Student: The target is the cell division protein BolA from Erwiniaceae: MKDSEIKKLLITSLPLEKVYVSSDSSNYFKIIAVGKIFSKLNYVQKQQLIYKQLAKYISNNTIHAISIKTYTPEEWSSNKEIGNF

The starting antibody Fv, numbered sequentially along each chain, is: VH: EVKLVESGGGLVAPGGSLKLSCAASGFTFSDSFMSWVRQTPEKRLEWVAYILDPPSATYYPDTVKGRFTISRDNAKNTLYLQMSSLKSEDTAIYYCIRFEGDERYWGQGTTLTVSS VL: DVLMTQTPLSLPVSLGDQASISCRSSQTLLLSEGYTKLEWYLQKPGQSPKLLIYRASNRASGVPDRFSGSGSGTDFTLKISRVEAEDLGVYYCFQTKKFPLTFGGGTKLEIK

A model of the two together, with the target as the first chain:
Amino acid sequence: MKDSEIKKLLITSLPLEKVYVSSDSSNYFKIIAVGKIFSKLNYVQKQQLIYKQLAKYISNNTIHAISIKTYTPEEWSSNKEIGNF
Amino acid sequence: EVKLVESGGGLVAPGGSLKLSCAASGFTFSDSFMSWVRQTPEKRLEWVAYILDPPSATYYPDTVKGRFTISRDNAKNTLYLQMSSLKSEDTAIYYCIRFEGDERYWGQGTTLTVSS
Amino acid sequence: DVLMTQTPLSLPVSLGDQASISCRSSQTLLLSEGYTKLEWYLQKPGQSPKLLIYRASNRASGVPDRFSGSGSGTDFTLKISRVEAEDLGVYYCFQTKKFPLTFGGGTKLEIK
């Protein structure tokens, strides 16, 4: 599964401001998502929201493993390390 | 066939309350992201509420925050909008909307009139 | 908030004319490679709004190919190559990138 396909799924399903997807291989993905939608969610709920969009591909082994980081727009803009993207 | 049918609109005095319903069929309601959008008499479209489930969370613009509550009953396939402290500017047709990927499904609308 | 500005407010046409409607956002709606969170709707008299274009340039199912959307970032255009009577109504742009979700003010397409 390509990075761009994961990005499309997340972008089309959720009101997000930024989505970054990278992989060390086609089956291991790192995801960063930025949006106000995360402001009312705890850590587990943020994971659930992203996993829900990808669940079909995880269950059929098209995606082997994912690492998810989520940010509100305020968290994103105030972090110097994030701002270097 | 996706079907959304709003009801519960009517005439309400300023400061009053009203609860709208949206009956849903033709899709798995419990997995869907749902929203309310209103259309003013001037034909402006305004988003007023959005609900996730799961995880359960609700979102509102500042214009209705604290006065409106979106909720859902997944056992009854029904979306709700509880409105309180109603103002004349809340007069509108209220549409129930299903968000599904790139697709958008709108109901026929139900009319709220807040008379001064 | 993302302000959505449509021009013109009213667009009188003759049947068979080309029509062009503009929408401008106060912030970029572009997220990634070809993904722009901009939609176009048509509301015919007495009906609910119906999706015409998603992600700035993709026609929704059943929408005739005389409708085309273009633009990225902040400037968007909806074109109708030959206006038919069924195309009359109010057109709205809508952004789904940032809360609050916001619509343009509408453009009424009407007969001269």

Tutor: Every structure and binding outcome here comes from computation rather than measurement.

Student: How do H:Asp31Asn and H:Asp102Phe together affect the thermodynamic favourability of binding?

Tutor: It is predicted to fall sharply. In the parent, H:Asp31 makes a backbone hydrogen bond to target Lys52, and H:Asp102 rests against target Thr12. The variant has no reliable pose, so its contacts are unknown, and neither edit can be blamed alone.

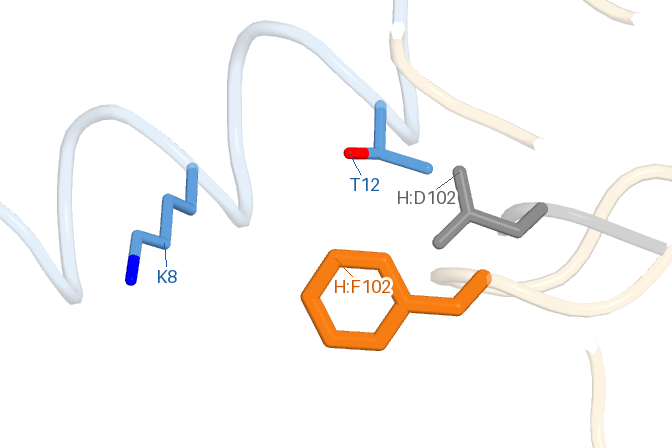
H:Asp102Phe near target Lys8 and Thr12, with the old side chain gray, the new one orange and target residues blue. Dashes in these pictures mark polar contacts in a single prediction; the text goes by what most predictions agree on, which may be fewer bonds.

Student: Say what L:Phe99Leu does to the interaction.

Tutor: It tightens it greatly in the model, and this becomes the parent. Both side chains in this CDR-L3 position lie against target Pro15, Lys36 and Ile37. The contacts don't explain the gain, though a smaller, flexible leucine may fit better than a flat ring.

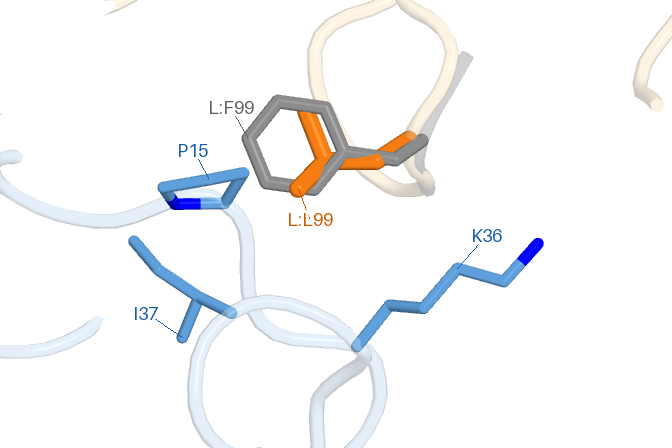
L:Phe99Leu with target Pro15, Lys36 and Ile37.

Student: Does H:Pro54Ile strengthen the hold on the target?

Tutor: No, predicted binding gets weaker. This CDR-H2 residue trades target Lys52 for Gln45. H:Asp53 gains a salt bridge to Lys52, but H:Phe33 loses that lysine, and H:Pro55 leaves target Leu41 and Gln45. Proline's rigid backbone may help position the loop.

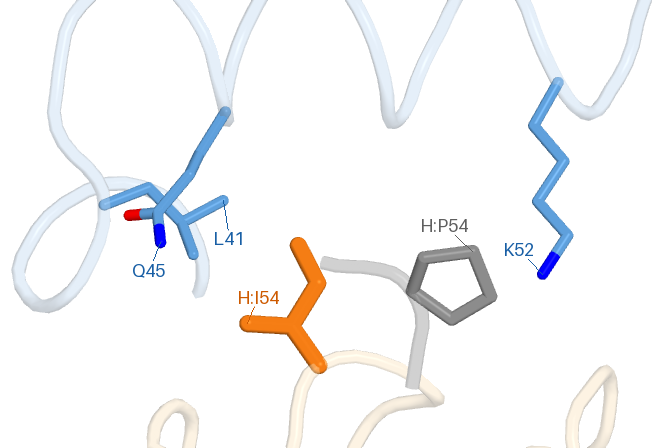
H:Pro54Ile with target Leu41, Gln45 and Lys52.

Student: How is favourability affected by H:Pro55Ser with L:Glu33Asp?

Tutor: The computed favourability drops steeply, with no dependable pose. H:Pro55 had covered target Leu41, Gln45 and Leu49, while L:Glu33 formed a salt bridge with target Lys7. Serine offers less nonpolar surface and aspartate less reach, so either could be responsible.

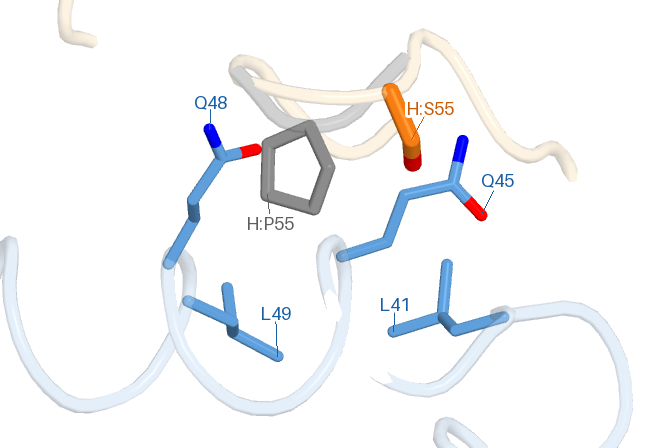
H:Pro55Ser with target Leu41, Gln45, Gln48 and Leu49.

Student: What do H:Phe33Ile and L:Tyr35Ile do to the interaction?

Tutor: Nothing notable; it is predicted to hold, and the parent stays. H:Phe33 sits against target Leu14, Leu49 and Lys52, whereas isoleucine only grazes Ser13 and Leu14. L:Ile35 keeps the tyrosine's contacts with target Lys8 and Ile11, and H:Pro54 gains a backbone hydrogen bond to Lys52. Neither ring seems indispensable, though opposing effects could cancel.

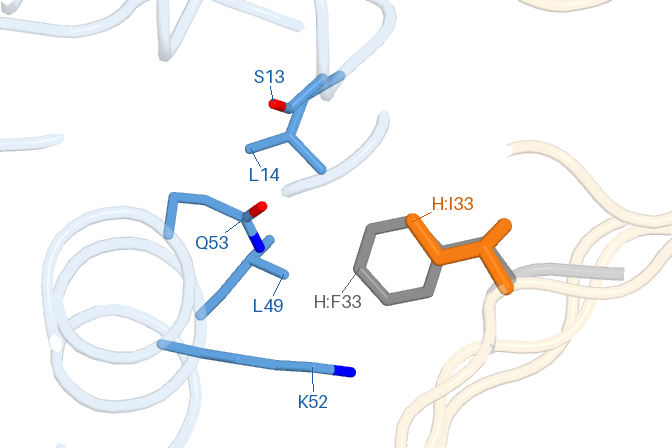
H:Phe33Ile with target Ser13, Leu14, Leu49 and Lys52.

Student: Does L:Lys37Ile strengthen binding?

Tutor: No, it weakens in the prediction. The lysine hydrogen-bonds to the backbone of target Ile11 and Leu14. Isoleucine still touches Ile11, but its side chain cannot donate those bonds, which probably explains the loss. Heavy-chain contacts around target Lys52 also rearrange.

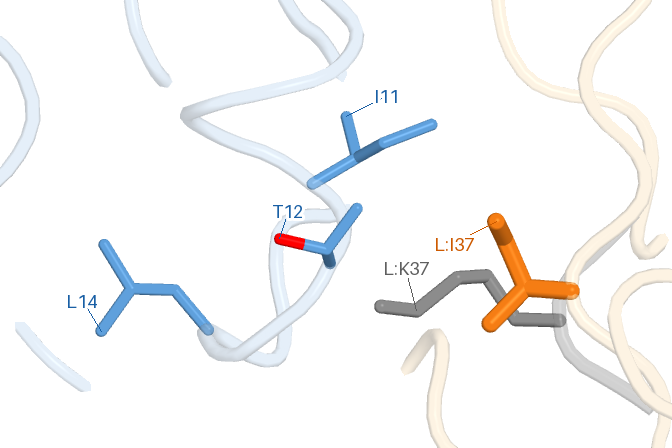
L:Lys37Ile with target Ile11, Thr12 and Leu14.

Student: How does favourability respond to L:Leu31Val with L:Tyr35Phe?

Tutor: It goes up in the model, and both CDR-L1 edits join the parent. L:Val31 keeps target Ile11 and Glu17 and adds Leu16 and Lys18, while L:Phe35 stays on Lys8 and Ile11. L:Ser32 loses its hydrogen bond to the backbone of target Val19, and L:Glu33 its salt bridge to Lys7. Closer nonpolar packing may outweigh those losses, but the credit belongs to the pair.

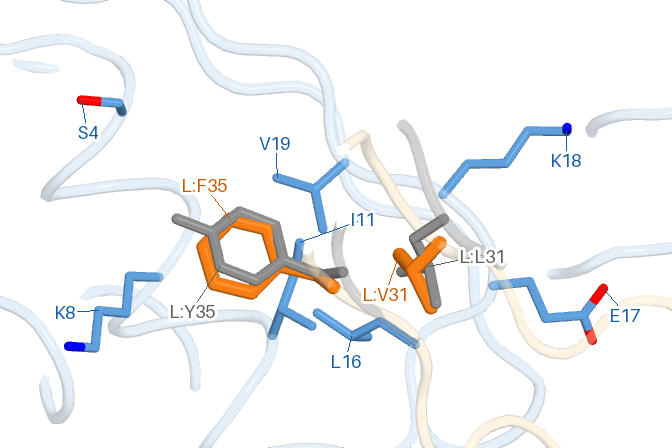
L:Leu31Val and L:Tyr35Phe with target Lys8, Ile11, Leu16, Glu17 and Lys18.

Student: Say what L:Phe35Glu does to the interaction.

Tutor: It loosens the modelled interaction. Glutamate keeps target Ile11 but loses Lys8, despite their opposite charges, and L:Val31 slips off target Leu16. This spot seems to prefer a nonpolar surface, which tyrosine, isoleucine and phenylalanine all supply.

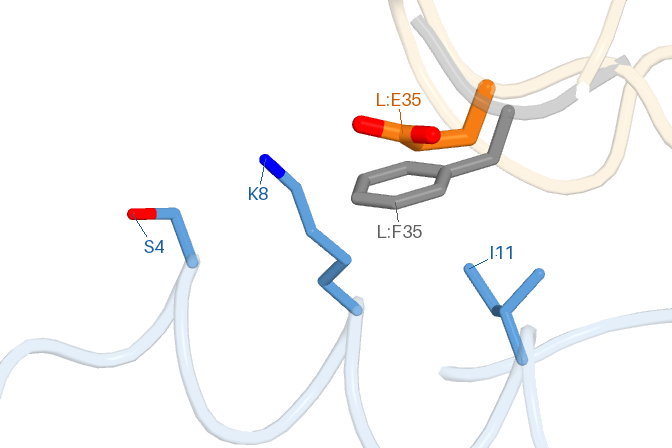
L:Phe35Glu with target Ser4, Lys8 and Ile11.

Student: Does L:Ala60Glu give a stronger hold?

Tutor: No, the expected hold is much weaker. Neither residue at this CDR-L2 position touches the target consistently. H:Phe33 loses target Lys52, but the contacts don't account for so large a drop.

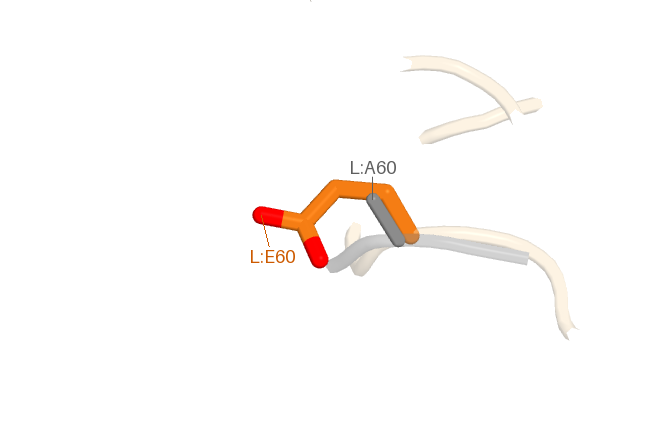
L:Ala60Glu, with no target residue close enough to draw.

Student: How does H:Asp102Asn affect favourability?

Tutor: It falls a long way in the prediction, and no trustworthy pose emerges. The CDR-H3 aspartate lies against target Thr12. Asparagine is nearly the same size but neutral, so the carboxylate may matter, perhaps for loop shape or attraction to this lysine-rich target. Losing it could also have hurt in the first step.

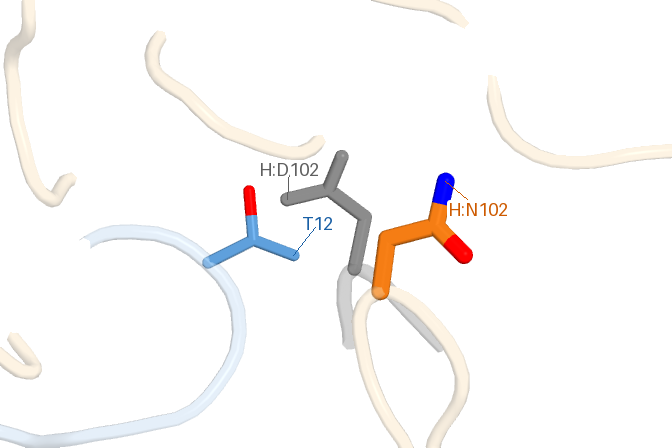
H:Asp102Asn with target Thr12.

Student: What does L:Leu99Phe do to the interaction?

Tutor: It is predicted to loosen it. The restored ring touches target Pro15 and Ile37 but lacks leucine's contact with Lys36. Leucine is thus preferred here in both backgrounds, plausibly for its shape.

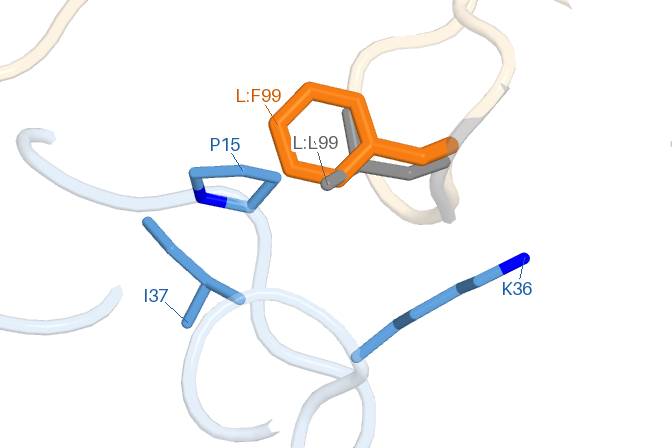
L:Leu99Phe with target Pro15, Lys36 and Ile37.

Student: Do H:Ser56Asn and H:Phe99Trp strengthen binding?

Tutor: No, computed binding becomes far weaker. H:Ser56 only brushes target Gln45, and asparagine has no lasting contact. Neither ring at H:99 has one either. H:Leu52 loses target Ile37, while L:Ser32 regains its bond to Val19. The bulkier tryptophan might disturb CDR-H3, but this step cannot separate the edits.

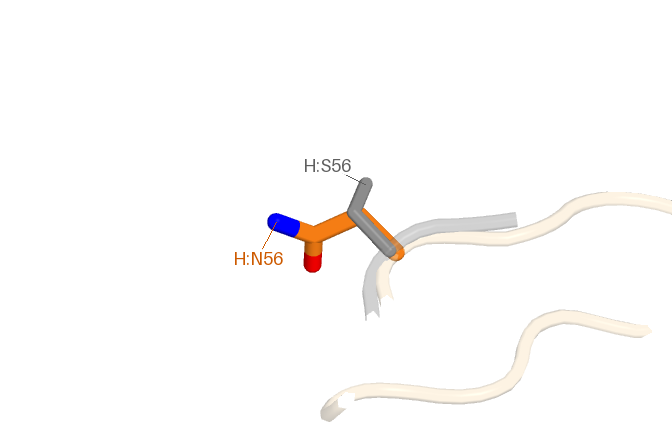
H:Ser56Asn, with no target residue near enough to show.

Student: What happens to favourability with H:Pro54Ile and H:Glu100Tyr?

Tutor: The prediction is a large decrease. H:Ile54 again moves from target Lys52 to Gln45, with the same neighbouring losses, though H:Leu52 picks up target Leu41. Neither residue at H:100 steadily touches the target. The drop exceeds that of H:Pro54Ile alone on an earlier parent, hinting at an indirect cost of replacing the glutamate.

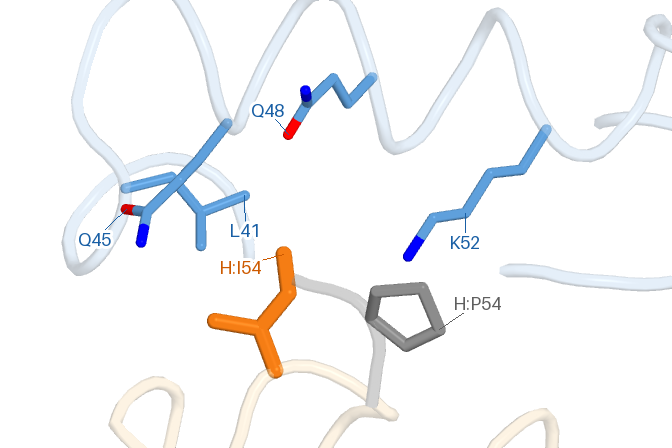
H:Pro54Ile with target Leu41, Gln45, Gln48 and Lys52.

Student: Say what H:Ser56Asn with L:Leu101Phe does to the interaction.

Tutor: It holds about level in the model, so the parent is kept. H:Asn56 again gives up the faint touch on target Gln45. L:Phe101 packs against target Pro15, which leucine only skims, without a net gain. Since H:Asn56 is tolerated here, suspicion for the earlier loss shifts toward H:Phe99Trp.

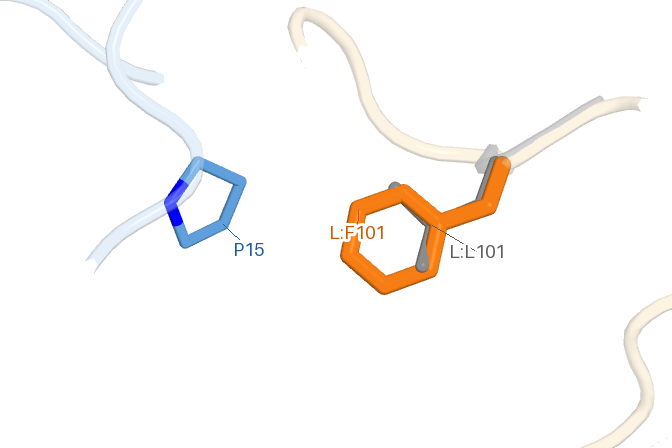
L:Leu101Phe with target Pro15.

Student: Do H:Pro54Ile and L:Ser32Gly strengthen the hold?

Tutor: No, predicted binding stays roughly where it was, and neither is kept. H:Ile54 makes its usual switch from target Lys52 to Gln45. L:Ser32 lightly touches target Lys7 and Ile11, and glycine only Lys7. Glycine's flexibility might offset the proline's loss, but the contacts don't show how.

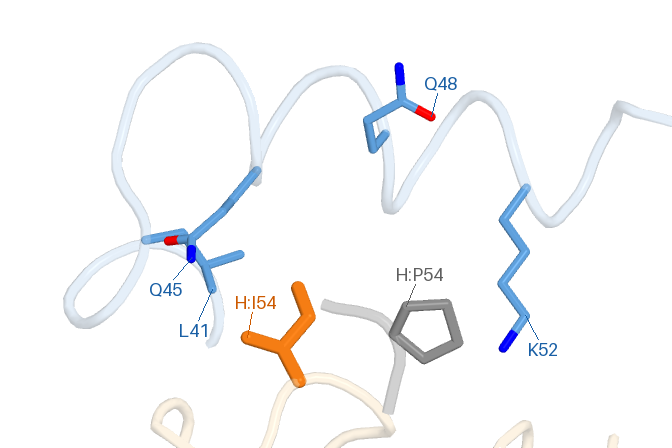
H:Pro54Ile with target Leu41, Gln45, Gln48 and Lys52.

Student: How is favourability affected by H:Pro54Ile with L:Ala60Glu?

Tutor: It goes down in the prediction. H:Ile54 again leaves target Lys52 for Gln45, and the H:Asp53 salt bridge appears as H:Phe33 and H:Pro55 lose contacts. L:Glu60 still has no steady partner. The loss is milder than with L:Ala60Glu alone, so these effects don't simply add.

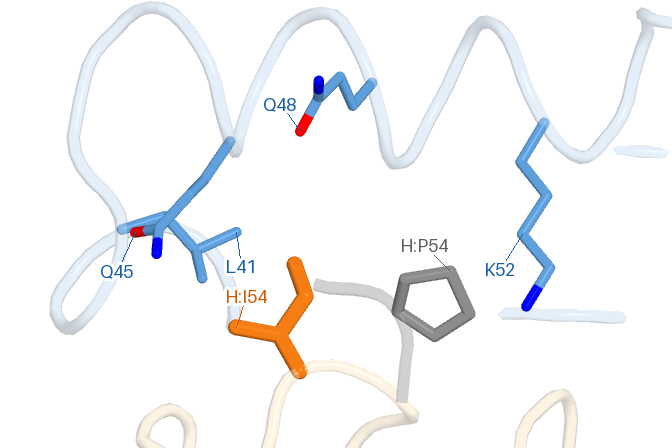
H:Pro54Ile beside target Leu41, Gln45, Gln48 and Lys52.

Student: What does H:Phe33Glu do to the interaction?

Tutor: It is predicted to loosen it severely, leaving no reliable pose. The CDR-H1 ring had covered target Leu14, Leu49 and Lys52. Isoleucine was tolerated in a paired step, so the likely trouble is burying a charge beside those leucines.

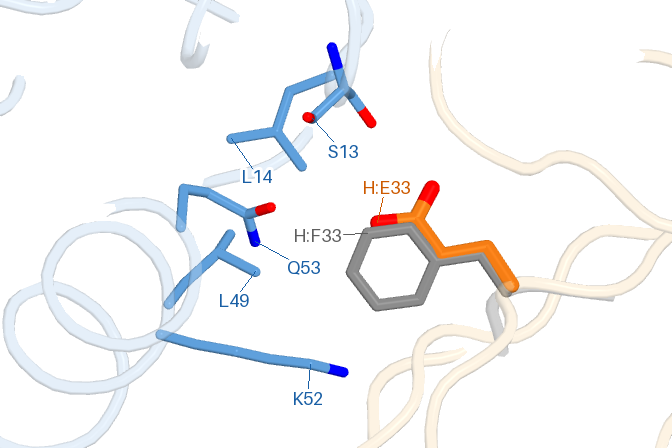
H:Phe33Glu, laid onto the parent's pose, with target Ser13, Leu14, Leu49 and Lys52.

Student: Which design comes out best?

Tutor: The one carrying L:Phe99Leu, L:Leu31Val and L:Tyr35Phe. It is predicted to bind far better than the start, with moderate confidence in the modelled interface: VH: EVKLVESGGGLVAPGGSLKLSCAASGFTFSDSFMSWVRQTPEKRLEWVAYILDPPSATYYPDTVKGRFTISRDNAKNTLYLQMSSLKSEDTAIYYCIRFEGDERYWGQGTTLTVSS VL: DVLMTQTPLSLPVSLGDQASISCRSSQTLLVSEGFTKLEWYLQKPGQSPKLLIYRASNRASGVPDRFSGSGSGTDFTLKISRVEAEDLGVYYCFQTKKLPLTFGGGTKLEIK

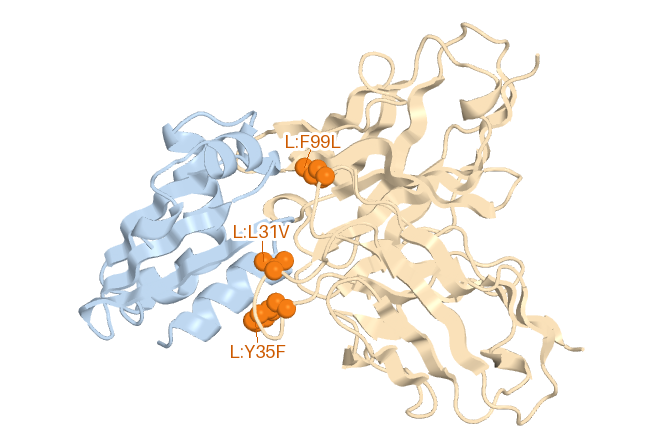
The final complex, with the target pale blue, the binder pale orange and side chains that differ from the start as orange spheres.

Student: What does this target want from a binder?

Tutor: The predictions favor well-fitted nonpolar side chains, supported by polar anchors. On the light chain, that means leucine at L:99 against target Pro15, Lys36 and Ile37, and the pairing of L:Val31 and L:Phe35 around target Ile11. L:Lys37 supplies a hydrogen bond to that residue's backbone, and L:Lys98 a salt bridge to target Glu17, though the latter is untested.

On the heavy chain, they favor a nonpolar residue at H:33 by target Leu14 and Leu49, prolines at H:54 and H:55 along the helix bearing Gln45 and Lys52, and aspartate at H:102 by Thr12. H:Leu52, H:Thr58 and H:Tyr59, also untested, cover the region around target Ile37 and Lys40.

They argue against glutamate at H:33 or L:35, a ring at L:99, and removing the hydrogen-bond donor at L:37 or the charge at H:102. Positions without steady contact also call for care: L:Ala60Glu is costly in the model, as are the pairs that alter H:Phe99 or H:Glu100.